Variants of a minibinder against a Paenibacillus VOC family protein

The starting design is a 90-residue helical minibinder that lays its third helix across the strands of its target, a VOC family protein from Paenibacillus. Its first two helices and the loop between them meet the surrounding target loops. All structures and outcomes here are model predictions, with no experimental test behind them.

Target sequence: MCGRGSVLNRVVHFELLSRDPGAAASFYADVFGWKTVRGEGDYYRLITGEEGDGTRGINGAAVRPMLPSLPAQTVNTIHVKDLPAYAEKVRSRGGRTLSDVIPLAGVGRFQYCADPDGTPFGLIEYDD

Starting design: ESKEERILKEAFEKAEKKYGEFYDYNALSDSQKKLVKRAVKKYLKRFGPITLDEAGLLAINVLVGRRFTDKSPEKIINANLDAIEKAKKQ

The two are predicted to dock like this:
């Protein structure tokens, strides 16, 4: 039986790529009341809701891109099971991988990809 | 220019050759550079010499991991170093 282990492959995180993440974070906090948490390394967590608050949504971050040629945009992260298999599926369907698999100690593993139009997105597989 | 910075520049150049222009060390902000240099410095103190592949992976893990957890940068660095130590003992 394939129960909750068969993930629906949902978007679970968004990154607002910005050359000024602090200004971006301030804008969304001011307009929408999001909680922002400044981290080291020029990034800001964007908390649009809290677990258990009865609302729908996802949280994200405002970040300076490691890839500075990317324009200001949103990069979605899709939660998958078996990240290597999905990376291969991405490549086989005209996309490409933009990094190796990045093991995130204590979190899981992550990989940047692009679709056939070159639009970047992330894949994440959480540790169980 | 510190030893850590020299190592990281070379590591990012190697990654750029493999994956394209997106791995540009000089495009990192000062805060990002400070963070990844601290990670490499801790690696060197704990394990000794670091390869370019190891430095590049450590830097990317620290930068990317910050985006998906509430853990402090210090906790993320230490978690990565602990995982590396476990792998070296095998």
């Amino acid at each position: 039986m394939c129960g909750r282990g068969s993930v629906l492959n949902r978007v679970v995180h968004f990154e607002l790529l910005s050359r000024d993440p602090g200004a971006a974070a301030s804008f969304y906090a001011d307009v929408f009341g999001w909680k922002t948490v400044r981290g080291e390394g020029d990034y800001y967590r964007l908390i649009t809701g809290e677990e258990g608050d009865g609302t729908r949504g996802i949280n994200g971050a405002a970040v300076r891109p490691m890839l500075p040629s990317l324009p200001a945009q949103t990069v979605n992260t899709i939660h998958v099971k078996d990240l290597p298999a999905y990376a291969e599926k991405v490549r086989s369907r005209g996309g490409r991988t933009l990094s190796d698999v990045i093991p995130l100690a204590g979190v899981g593993r992550f990989q940047y990809c692009a679709d056939p139009d070159g639009t970047p997105f992330g894949l994440i597989e959480y540790d169980d | 220019e510190s030893k850590e910075e020299r190592i990281l520049k070379e590591a990012f150049e190697k990654a750029e050759k493999k994956y394209g222009e997106f791995y540009d060390y000089n495009a990192l902000s000062d805060s990002q550079k400070k963070l990844v240099k601290r990670a490499v410095k801790k690696y060197l103190k704990r394990f000794g010499p670091i390869t370019l592949d190891e430095a590049g992976l450590l830097a990317i893990n620290v930068l990317v991991g910050r985006r998906f957890t509430d853990k402090s940068p210090e906790k993320i660095i230490n978690a990565n170093l602990d995982a590396i130590e476990k792998a070296k003992k095998q």

Each mutant makes one replacement in the baseline, the best binder so far, and is compared with it.

The first mutant is R38→K in helix 2, where arginine forms a salt bridge with target E40. The replacement is likely a setback. The model cannot place this mutant reliably. Lysine keeps the charge, so arginine's reach or its broad guanidinium group may matter.

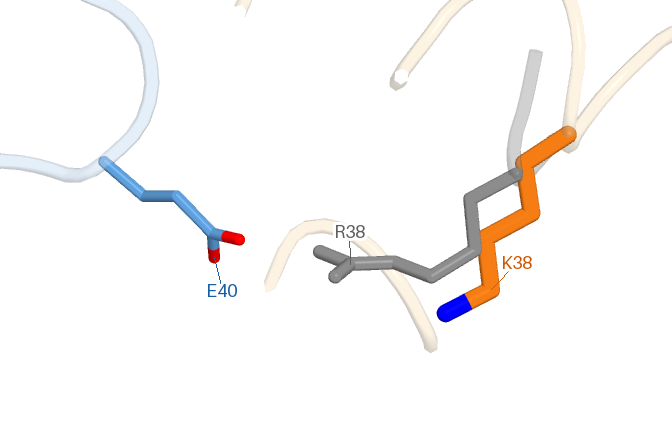
R38→K beside target E40, with the old side chain gray, the new one orange and the target blue. In every panel, a dashed line is a polar contact in that particular model; the discussion ignores those that don't recur across predictions.

Y19→L changes a helix 1 tyrosine that lies against target L98, S99 and D100 and hydrogen-bonds to D100's backbone and side chain. The model says it weakens the interface. No dependable pose emerges, perhaps because leucine lacks both the ring and the hydroxyl.

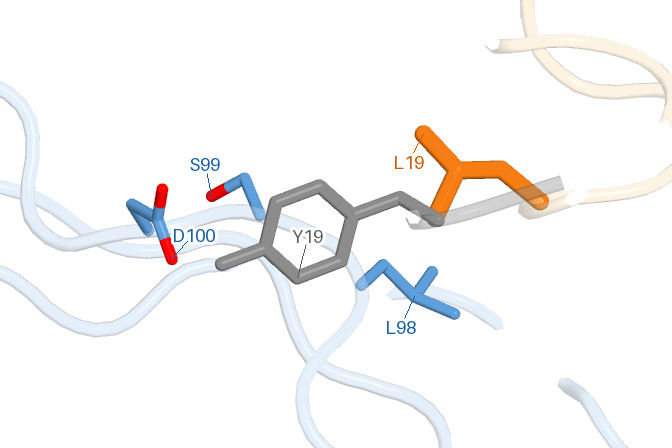
Y19→L with target L98, S99 and D100.

L57→I alters a helix 3 leucine resting on target P103. In our computational screen, it is predicted to leave binding unchanged. Isoleucine only grazes target D100. Elsewhere, gains such as binder F68 reaching target V107 may offset the lost hydrogen bond between binder R67's backbone and target H13.

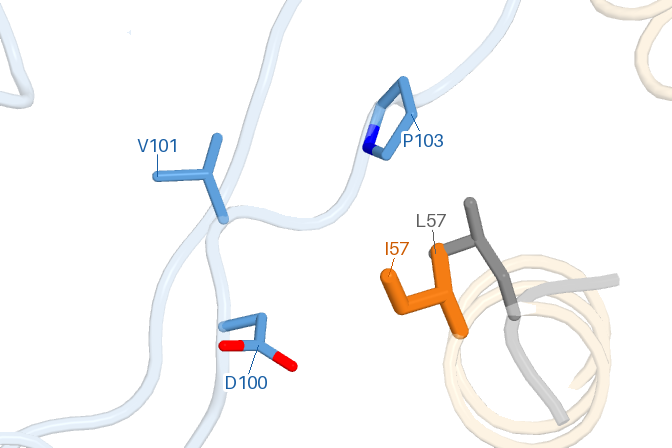
L57→I with target D100, V101 and P103.

L57→Q puts a polar side chain at the same contact with target P103. It is likely a wash. Glutamine skims target V101, I102 and P103, and binder Y23 loses its hydrogen bond to target L98. Leucine's own packing appears to contribute little.

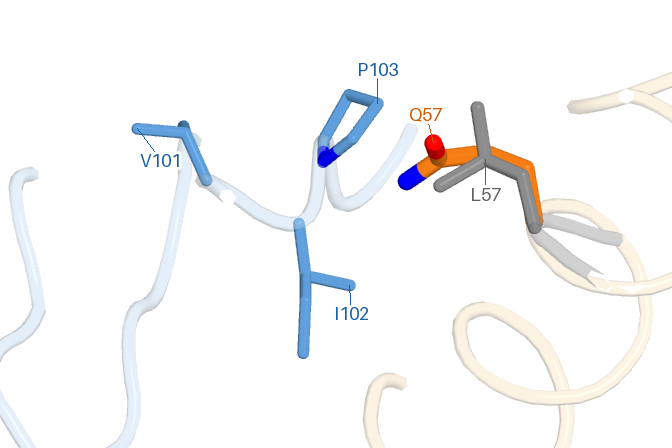
L57→Q with target V101, I102 and P103.

F22→M replaces a ring in the binder's first loop that touches target L98. The model says this weakens the interface, and it finds no convincing placement. A rigid ring may support this loop better than flexible methionine does.

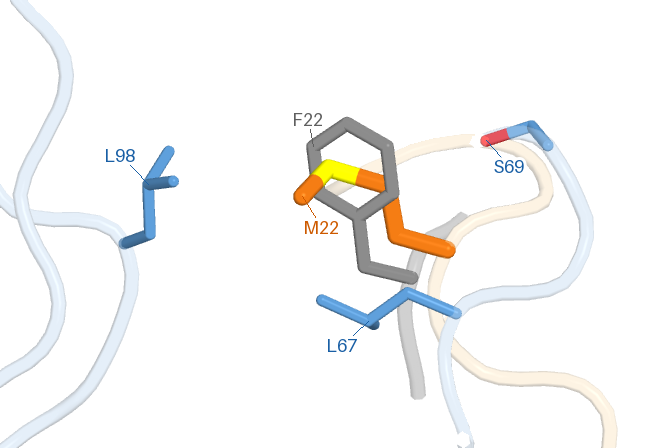
F22→M with target L67, S69 and L98.

K18→R changes the helix 1 lysine that pairs with target D100. Our screen predicts unchanged binding. Arginine preserves the salt bridge, suggesting that either positive side chain serves here.

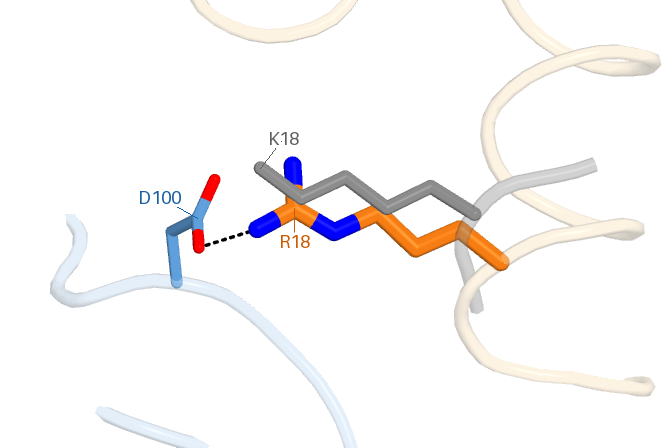
K18→R with target D100.

Y19→E puts an acid in place of the tyrosine lying along target L98 to D100. It is likely a setback. The binder's position becomes uncertain. Losing the ring could account for this, as with leucine, and repulsion from target D100 may add to the cost.

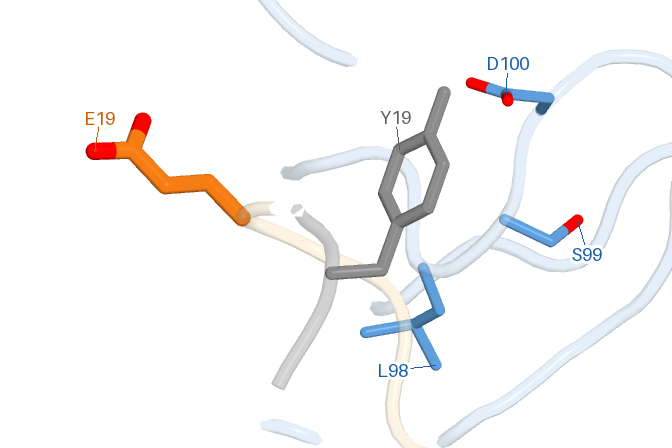
Y19→E with target L98, S99 and D100.

N61→Y enlarges a helix 3 residue that touches target I102 and hydrogen-bonds to the backbone of target P103. The model says the interface holds up about equally well. Tyrosine gives up the hydrogen bond but leans on both residues, which may be an even trade.

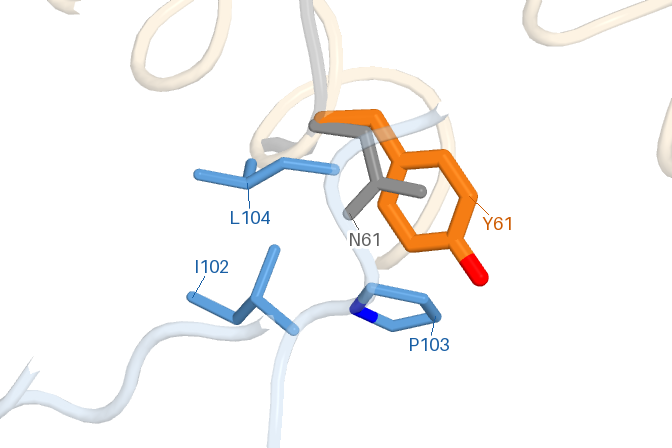
N61→Y with target I102, P103 and L104.

F68→T shrinks a helix 3 side chain nestled among target H13, T77, L104, F110 and I124. In our screen, it is predicted to weaken binding. No trustworthy pose results. Small, polar threonine probably cannot fill this largely hydrophobic pocket.

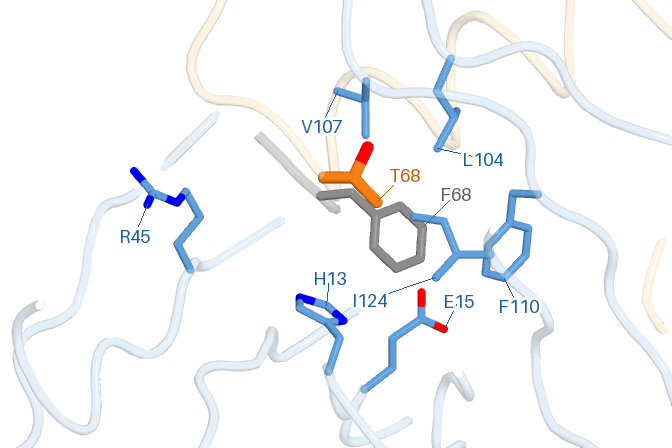
F68→T with target residues including H13, L104, F110 and I124.

I60→M changes a helix 3 isoleucine in contact with target M66 and I102. It is likely an improvement and becomes the baseline. Methionine keeps both contacts and reaches target Y112, plausibly because it is longer and unbranched. Binder F22 also meets Y112, and binder S31 gains a hydrogen bond to the backbone of target G41.

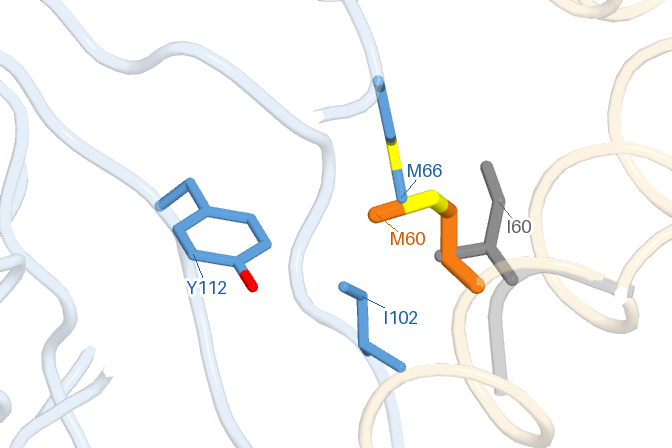
I60→M with target M66, I102 and Y112.

Q32→S shortens a helix 2 glutamine that sits against target G41. The model says it weakens the interface. Serine hardly reaches G41, binder S31 stops packing there, and binder M60 and V64 lose target Y112. The longer side chain may help seat the binder as a whole.

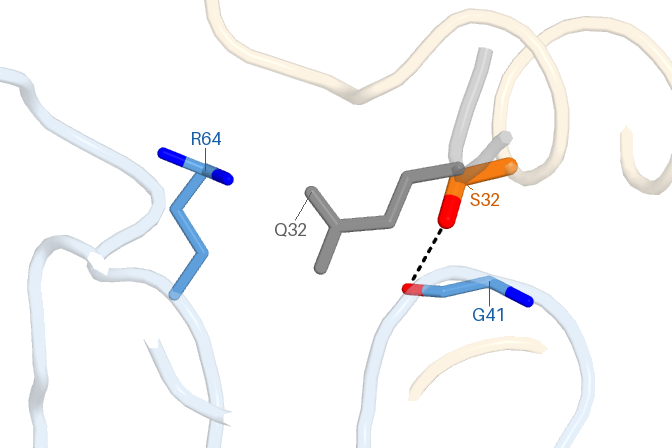
Q32→S with target G41 and R64.

R67→M removes a helix 3 arginine that contacts target E15, Y43 and V63, with a salt bridge to E15 and a hydrogen bond to target Y112. Our screen predicts stronger binding, so M67 joins M60 in the baseline. Methionine forfeits those polar bonds and lies against target H13, E15, Y43 and A61, while binder R66 gains hydrogen bonds to target G41 and R45. A nonpolar chain may suit this strand surface because burying a charge can cost more than a salt bridge repays.

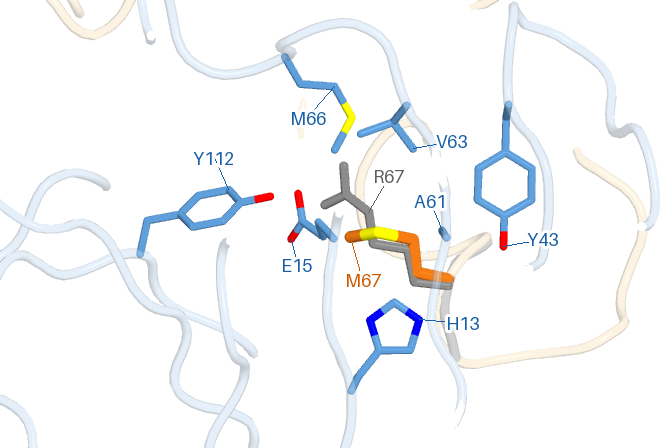
R67→M with target residues including H13, E15, Y43, A61 and Y112.

Y19→T shortens the tyrosine that now spans target T97 to D100 and hydrogen-bonds to target R96 and D100. It is likely a major setback. Threonine touches L98 and S99 and bonds to the L98 backbone, but the other contacts go, as does binder Y23's hydrogen bond to L98. Threonine is presumably too short to cover this loop.

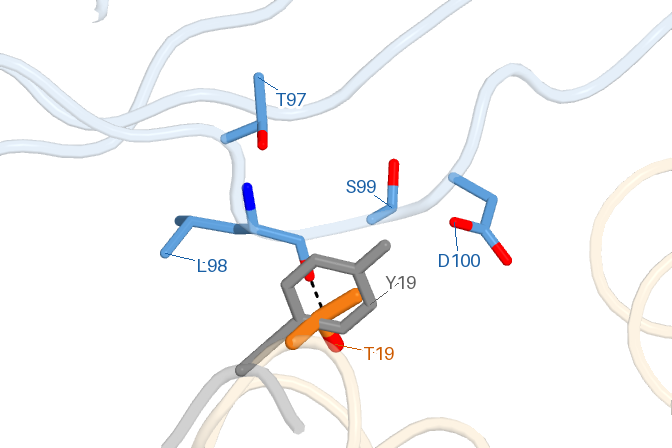
Y19→T with target T97, L98, S99 and D100.

N61→S trims the asparagine whose contact in this baseline is a hydrogen bond to the backbone of target P103. The model says it strengthens the interface, and S61 is carried forward. Serine keeps that bond. Binder L57 regains target P103 and the backbone of binder M67 bonds to target H13, while binder R66 loses its bond to target R45. Helix 3 may settle differently, though the contacts at position 61 do not explain the gain.

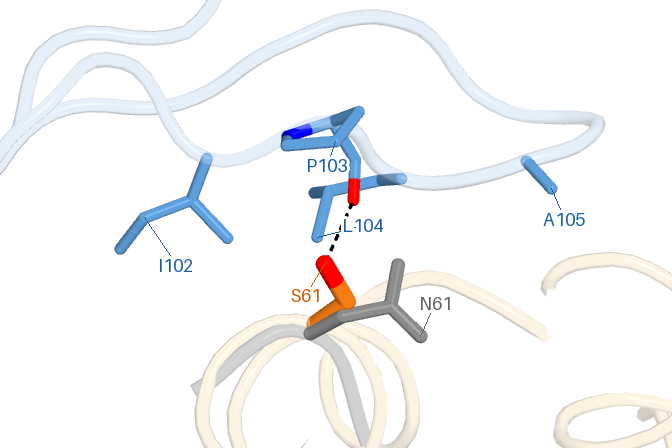
N61→S with target I102, P103, L104 and A105.

D24→L changes a binder loop aspartate touching target P68. In our screen, it is predicted to leave binding unchanged. Leucine meets target L67 instead, apparently exchanging one peripheral contact for another.

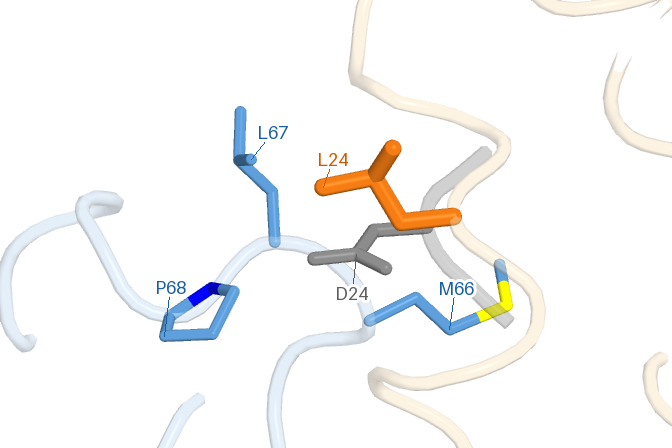
D24→L with target M66, L67 and P68.

L35→F enlarges a helix 2 leucine that only brushes target E40. It is likely a wash. Phenylalanine makes no consistent contact with the target, so the extra bulk seems to go unused.

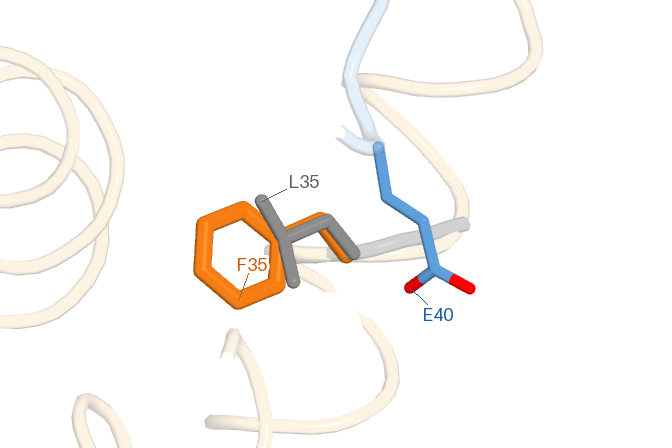
L35→F with target E40.

S61→R puts a long, charged side chain in place of the serine bonded to the backbone of target P103. The model says the interface is about as strong as before, and serine stays. Arginine lies along target I102 and P103 without that bond, while binder A27 loses target M66 and binder M67 loses its bond to target H13. As with tyrosine, added packing may compensate.

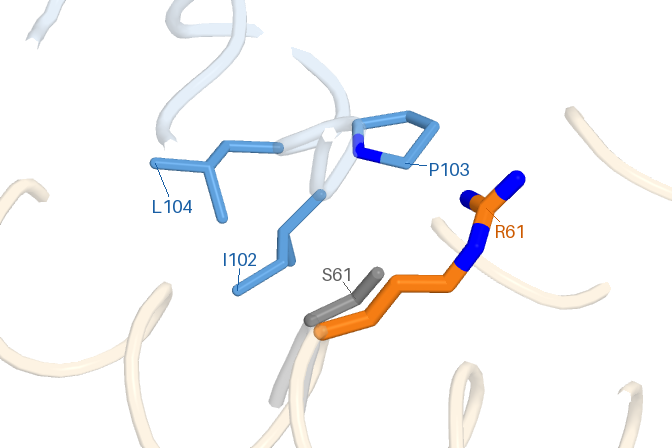
S61→R with target I102, P103 and L104.

The best design in the series combines I60→M, N61→S and R67→M. It is predicted to be far better than the start, and its interface is modelled with confidence.

Final design: ESKEERILKEAFEKAEKKYGEFYDYNALSDSQKKLVKRAVKKYLKRFGPITLDEAGLLAMSVLVGRMFTDKSPEKIINANLDAIEKAKKQ

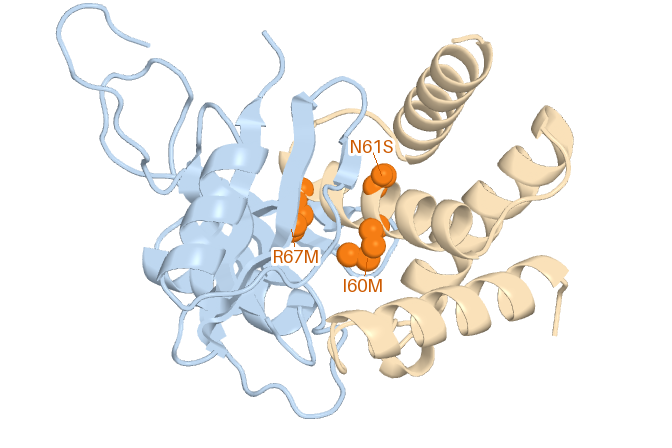
The final complex, with the target pale blue, the binder pale orange and the side chains that differ from the start as orange spheres.

The predictions favor a binder that covers this target's strands with nonpolar side chains from helix 3. That means methionine at 60 against target M66, I102 and Y112, methionine in preference to arginine at 67 against target H13, E15, Y43 and A61, and phenylalanine at 68 in the pocket around target L104, F110 and I124. At 61, serine is preferred to asparagine, but arginine does about as well, so neither small size nor the hydrogen bond appears essential.

Around that core, the predictions favor keeping binder Y19 along target T97 to D100, the F22 ring near target M66 and Y112, Q32 against target G41, and R38 paired with target E40. Binder positions 18, 24, 35 and 57 tolerate the replacements tried without benefiting. The changes to avoid, according to the model, are removing the rings at 19, 22 or 68, shortening Q32 to serine, and treating lysine as a substitute for R38.